# Designing a minibinder against 8-oxo-dGTP diphosphatase

An arginine sits among glutamates on a helix of 8-oxo-dGTP diphosphatase, placing a positive charge in an otherwise acidic patch. The rest of the site on this target mixes lysine-rich loops and strands with hydrophobic side chains. Every structure and binding outcome described here was predicted by computation, and none was measured.

Target sequence: MKKISVVAAVIQYQNEVLCVQRNVSKFDYISYKYEFPGGKIEKQETPEQAIIREIQEELCMDIMIDSHLITVDHDYPDFSIELKTFLCKTKTKSLKLIEHIDSQWLKIQDLSKLDWADADKPIIKELLKNDI

Starting binder, 93 residues: DDDFVIEFLYMSLDSQKKVVKYLRKLKNGEELEEDEALFIKRFERKLSQFKEEDFEKIEEEIKKDKDEEWRKIAMEALKESKEYWKKIKKRNQ

The two are predicted to dock like this:
């Protein structure tokens, strides 16, 4: 099964993190699900370059990378991903939704209220464990 | 190579419809609104990395899908994308 290398950003503003909702997909396990924003690592990019680029393109947002948080390996029915997740910060909440249909800024203890894509659930567990 | 095929196939239905709509606006000489231009800028950057064989692979994968409505939307998006891709290649030569 093809494994796709992707990055995601846990973008912090004060004590909240950014959650985004995917649009409709032919794959029901990600359709309309919430996720941490990110995307595929492209050729000749480092993971850090990829996440900065993806966030600018998807949300028109400038972020600063603090550290690597967790790497999740997840098998969906049709593809597998290696999801390198970074803790990031932003100076403002200003954004534009280019691909996603919703965005929410939530405190970590409130993240479980959303309907998350399965690959993102280990990230939430990691955030709760570290009280970030 | 195969990464771009996968990325195109995993676009949301709404994004595939936007590709068609916005590329046709450009072809007709219409101006894009700010949000439309940002969408196309991101799409064009990814598309510029395609090779001709990528379009053939995407077409093959679309034809295998049982969902007739999805096949129509995705094939239309692919057709508009390939036409636009040829213009990008000429512009960058």

At the start, binder helix 1 lay against the target's I4, F27 and F79, and the beginning of helix 2 met its N23 and V24. Helix 3 set arginines against the acidic patch around target R53 and hydrophobic residues against target I98. All changes below were in the binder, and each mutant was built from and compared with the running best, initially this starting design.

(1) The combination of D3E, S15K and F39Y ranked far worse. Beforehand, D3 in helix 1 had formed a salt bridge with target K2, S15 in helix 2 had grazed target E99, and F39 in helix 3 had rested on target I98 and E99. The mutant could not be placed reliably on the target, so the loss could not be traced to any one change.

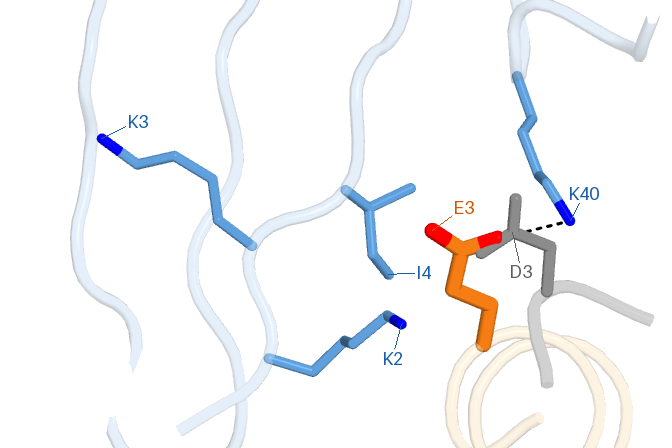
D3E near target K2, K3, I4 and K40, with the old side chain in gray, the new one in orange and target residues in blue. Dashes in these pictures mark polar contacts in a single prediction; some don't hold up in repeat predictions, and the text doesn't count them.

(2) R42P ranked about the same and was not kept. This helix 3 arginine had made salt bridges with target E54, E57 and E58, whereas proline only lay against E57. Relief from repulsion by target R53 might have offset the loss, but the contacts did not establish why a residue that usually disrupts helices was tolerated.

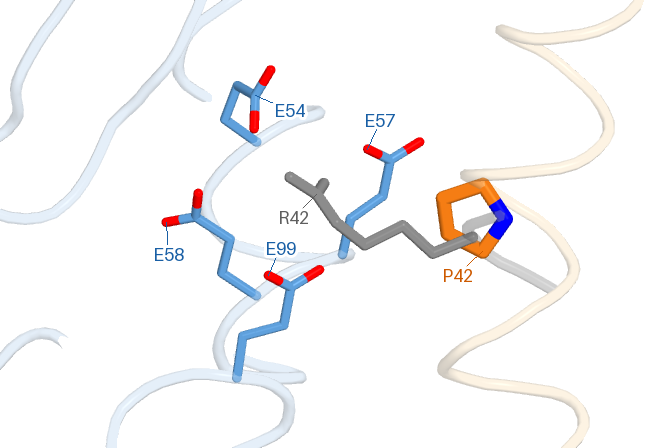
R42P beside target E54, E57, E58 and E99.

(3) With Y10F, predicted binding was essentially unchanged, and tyrosine stayed. Both rings reached from helix 1 to target F27 and F79, suggesting that the hydroxyl added little against this aromatic surface.

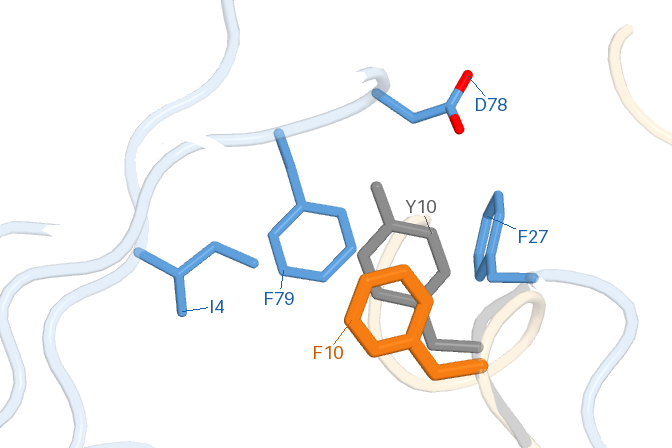
Y10F with target I4, F27, D78 and F79.

(4) L38Y was predicted to bind worse. The leucine in helix 3 had made hydrophobic contact with target I98. A larger, more rigid ring may have fitted poorly there, although the mutant gave no dependable binding geometry in which to check this.

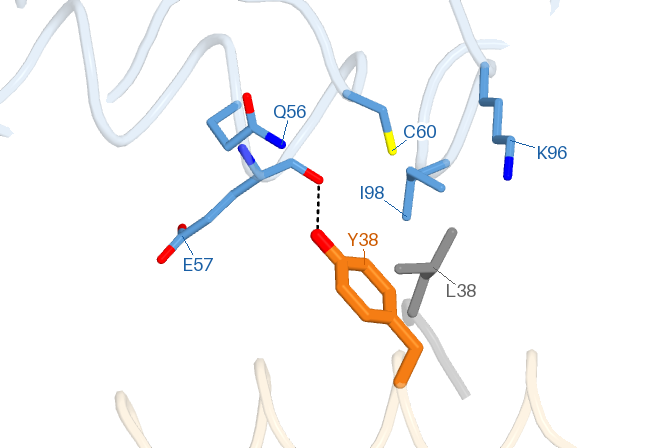
L38Y among target Q56, E57, C60, K96 and I98.

(5) D1L left the ranking much as it was and was set aside. At the binder's N-terminus, aspartate had brushed target K43, and leucine only brushed target K2. Helix 1 gained some packing, including binder L9 against target F27, without evident benefit.

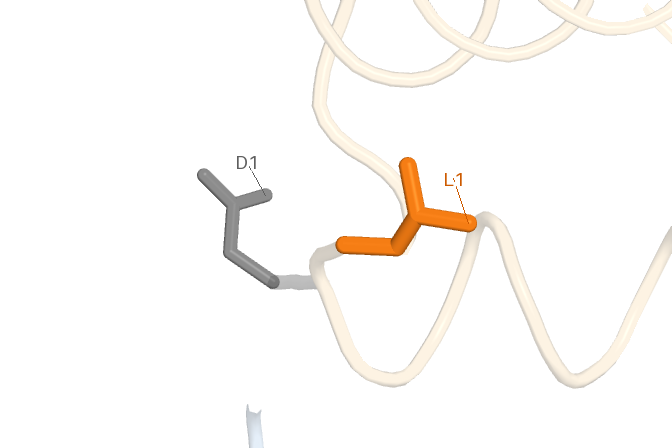
D1L, with the old binder laid onto the new pose and no target residue near enough to draw.

(6) Together, D3S, Y10A and R45K ranked worse. Originally, D3 had paired with target K2, Y10 had covered target F27 and F79, and R45 in helix 3 had bridged to target E42 and E57. Trimming the ring to a methyl group plausibly cost hydrophobic contact, but the mutant's placement was uncertain and the changes were not separated.

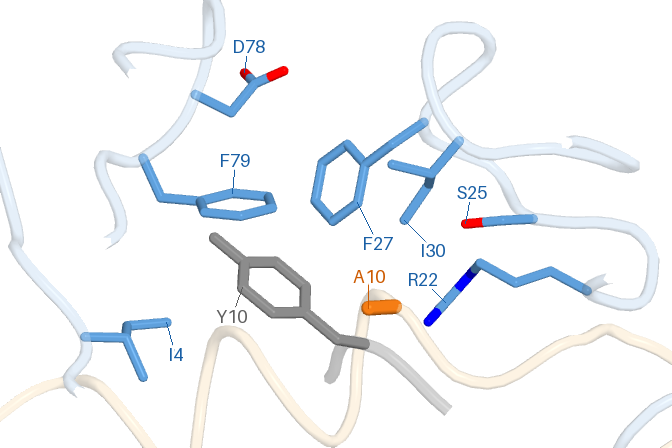
Y10A with surrounding target residues, including I4, F27, I30 and F79.

(7) S12D was predicted to bind far better and became the running best. In the loop between helices 1 and 2, serine had simply leaned on target N23. Aspartate formed a salt bridge with target R22, and binder Y10 gained contact with target I4. Pairing a carboxylate with this arginine probably anchored the binder's loop to the target's.

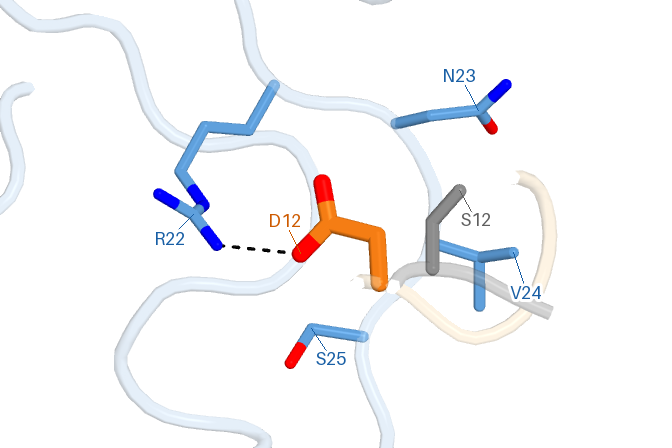
S12D beside target R22, N23, V24 and S25.

(8) A mutant carrying S15T, F39V and K46R ranked far worse. Threonine lost the hydrogen bond that S15 now made to target E99, and valine scarcely reached target I98, where F39 had covered both I98 and E99. In helix 3, R46 turned a marginal contact into a salt bridge with target E42 but approached the positive R53. Lost packing, lost hydrogen bonding or repulsion could each have contributed.

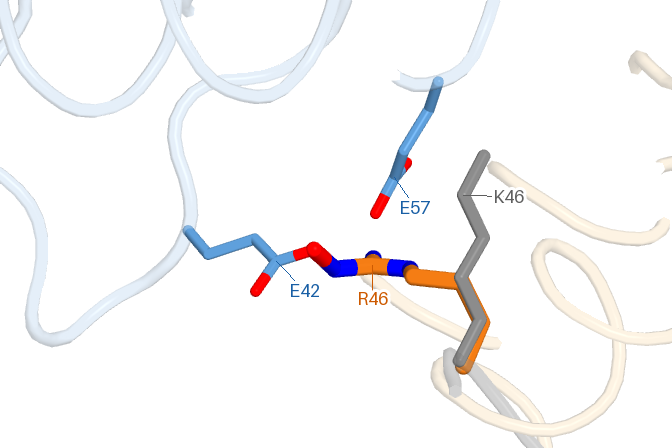
K46R near target E42 and E57.

(9) W70F ranked worse. In helix 5, either ring lay against target K26, while elsewhere binder S15 lost its hydrogen bond to target E99. The broader tryptophan may have covered the lysine's hydrocarbon chain more fully, though the local contacts did not distinguish the two.

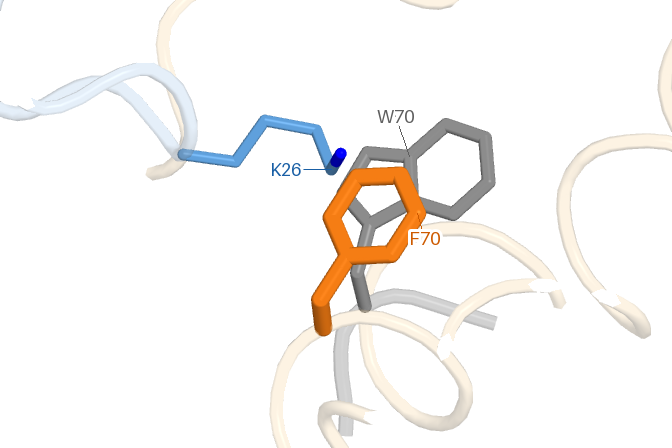
W70F next to target K26.

(10) The D12N mutant was predicted to bind far worse. The loop's salt bridge to target R22 disappeared, leaving only glancing contact with target N23, V24 and E99. Because asparagine is nearly the same shape as aspartate but neutral, the comparison pointed to charge as the important property.

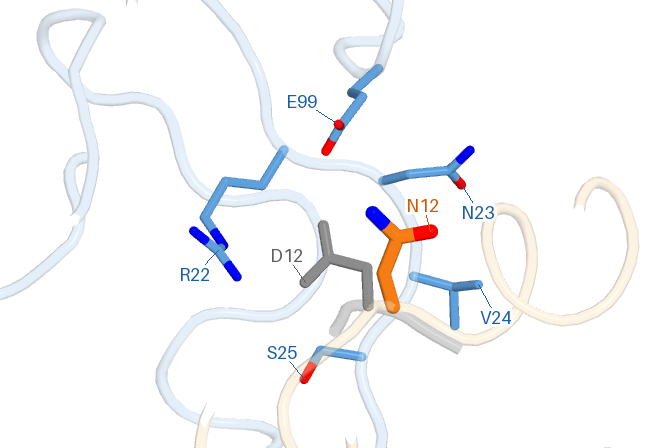
D12N with target R22, N23, V24, S25 and E99.

(11) F4N ranked better and joined S12D in the running best. The helix 1 phenylalanine had made no lasting contact, whereas asparagine hydrogen-bonded to target K40. That lysine also exchanged its salt bridge with binder D3 for one with E7, and the backbone of binder Y10 gained a hydrogen bond to target R22. An amide oxygen probably suited the lysine's charged tip better than an unused ring.

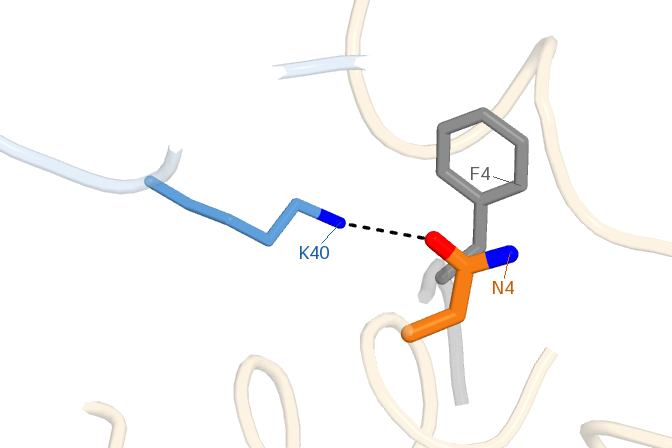
F4N beside target K40.

(12) Combining D3E, E7L and K18Q gave a mutant that ranked worse. In helix 1, E3 gained a salt bridge to target K40, but L7 kept only its packing there and binder N4 lost its hydrogen bond. In helix 2, Q18 gave up a faint contact with target I98. The new arrangement around K40 may have been poorer, although no change was tested alone.

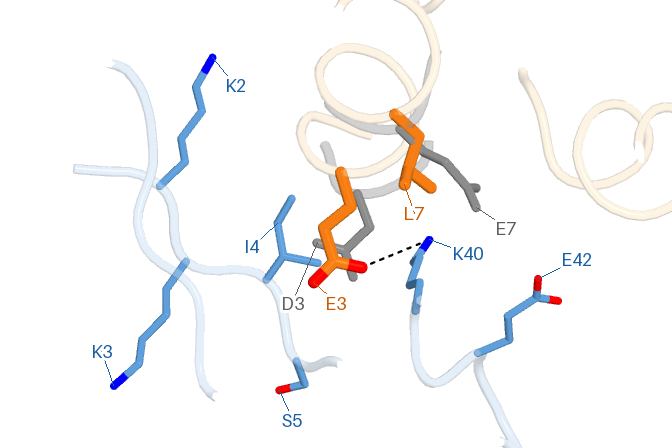
D3E and E7L with nearby target residues, including K2, I4, K40 and E42.

(13) Y10M, S15N and D67N together were predicted to bind better, and all were carried into the running best. Methionine kept the contact with target F79 and the backbone hydrogen bond to R22, but gave up packing against target R22, F27 and I30. Binder L9 now met F27, and binder D12 lay against R22. N15 replaced a slight contact with packing against target E99 and a hydrogen bond to its backbone, while loop position 67 stayed away from the target. N15 offered a plausible explanation, but the gain could be assigned only to the group.

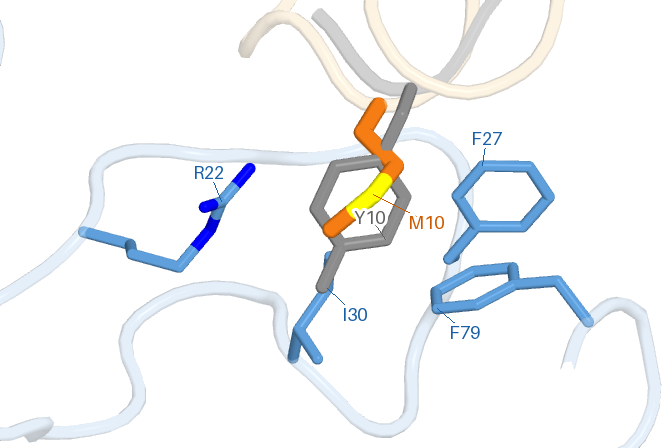
Y10M among target R22, F27, I30 and F79.

(14) The set D2Y, Q49K and D65Q ranked far worse. Tyrosine in helix 1 touched target K2 as aspartate had, and K49 in helix 3 gained a salt bridge to target E42. However, loop residue Q65 lost the bridge to target K26, and binder N4, E7 and L9 all lost contacts. Removing negative charges near target lysines may have outweighed the new pairing.

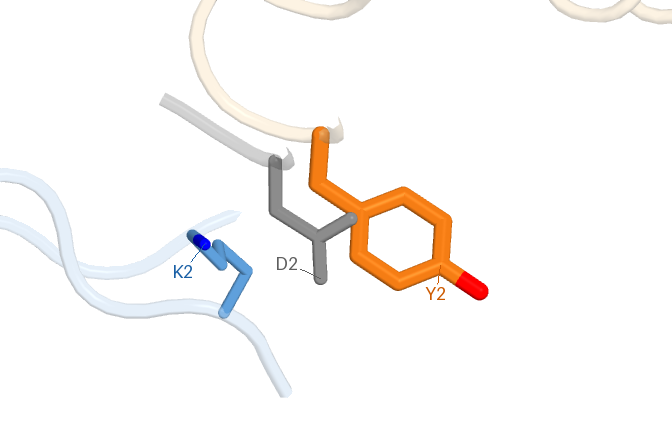
D2Y next to target K2.

(15) E34D ranked about level with the running best and was not adopted. The shorter side chain in helix 3 no longer formed a salt bridge with target K96, suggesting that this pair contributed little, as is common for salt bridges exposed to water.

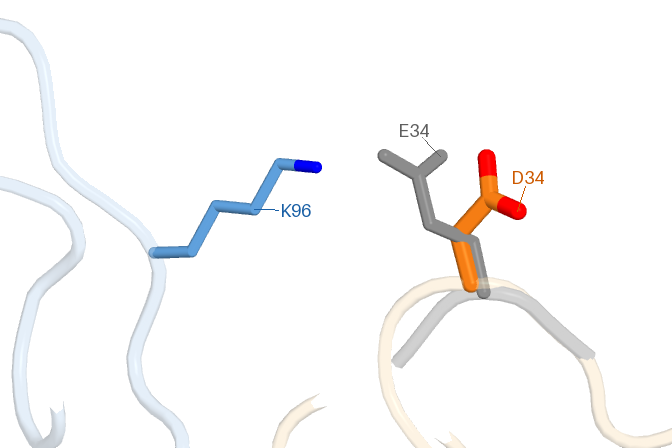
E34D with target K96.

(16) D12V was predicted to bind far worse. Aspartate had paired with target R22 and hydrogen-bonded to the backbone of N23, but valine could do neither and held no stable contact. Binder D14 picked up a salt bridge to R22, apparently an inadequate substitute for the one from the loop.

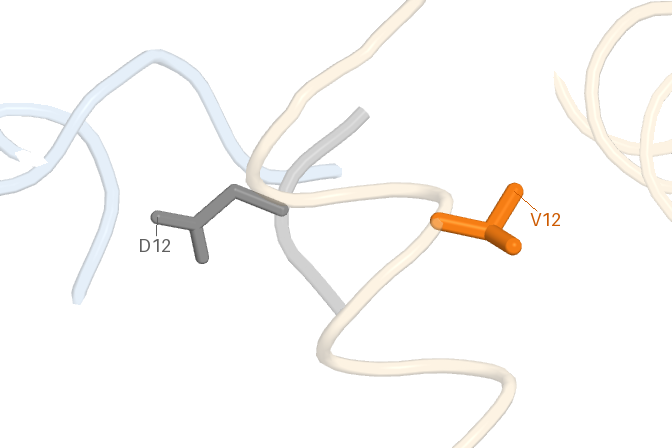
D12V, with the old binder overlaid on the new pose and no target residue close enough to show.

(17) L13G ranked far worse. At the start of helix 2, glycine preserved the main-chain hydrogen bond with target V24 but lost leucine's hydrophobic contact with it. That loss, perhaps with glycine's greater flexibility, was the likely cause.

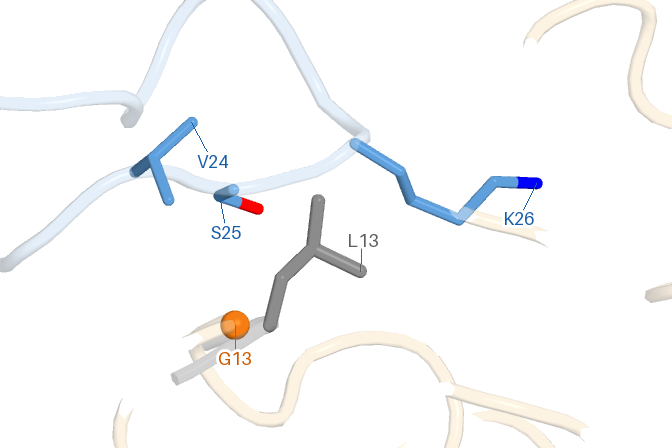
L13G beside target V24, S25 and K26.

(18) D12S, a return to the starting residue, ranked far worse. Serine still touched target N23 but lost the bond to its backbone and the salt bridge to R22. Binder L13 and N15 also lost their hydrogen bonds to target V24 and E99, respectively, suggesting that aspartate positioned the neighbouring part of helix 2.

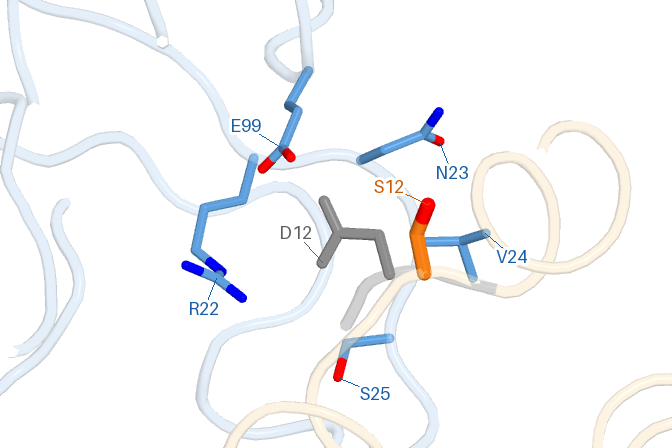
D12S near target R22, N23, V24, S25 and E99.

(19) With R42N, the design was predicted to bind worse. Asparagine kept contact with target E57 and hydrogen-bonded to its backbone, but gave up salt bridges to E54, E57, E58 and E99. Lost charge alone was an incomplete explanation, since proline had been tolerated in the starting design. The different background may have mattered, as may the accompanying loss of binder I6 and L9 contacts with target F79 and F27.

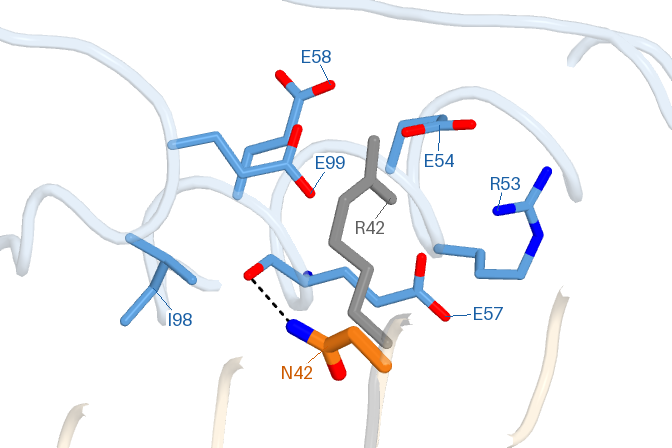
R42N among target R53, E54, E57, E58, I98 and E99.

The overall best was mutant 13, which carried F4N, Y10M, S12D, S15N and D67N. It ranked far better than the start, and its interface was predicted with confidence.

Final binder: DDDNVIEFLMMDLDNQKKVVKYLRKLKNGEELEEDEALFIKRFERKLSQFKEEDFEKIEEEIKKDKNEEWRKIAMEALKESKEYWKKIKKRNQ

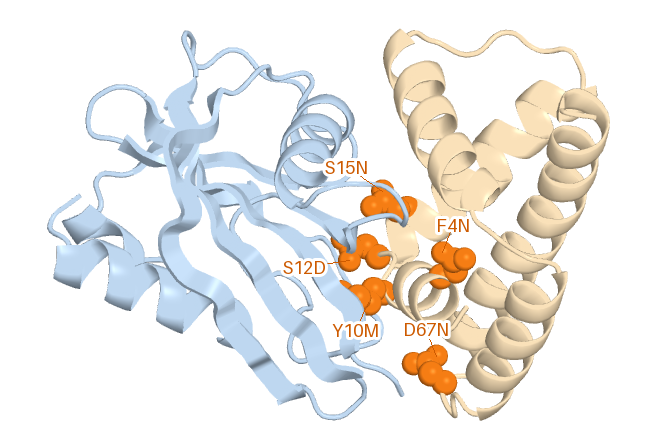
The whole final complex, with the target in pale blue, the binder in pale orange and side chains that differ from the start as orange spheres.

The predictions most clearly favored a close fit to the target loop from R22 to V24, with aspartate at binder position 12 to pair with R22 and leucine at 13 to cover V24. They also favored asparagine at 4 for target K40, leucine over tyrosine at 38 for target I98, and tryptophan over phenylalanine at 70 for target K26. Arginine at 42 was preferred to asparagine against the acidic patch, although it had been replaceable by proline at the start.

Less directly, grouped changes supported a sizeable hydrophobic residue at binder position 10 for target F79, asparagine at 15 and phenylalanine at 39 for the target's I98 and E99 loop, and acidic residues at 7 and 65 for target K40 and K26. The changes at positions 1 and 34 mattered little. Above all, the predictions argued against neutralizing position 12 or removing the side chain at 13, and new salt bridges elsewhere did not make up for disrupting established contacts.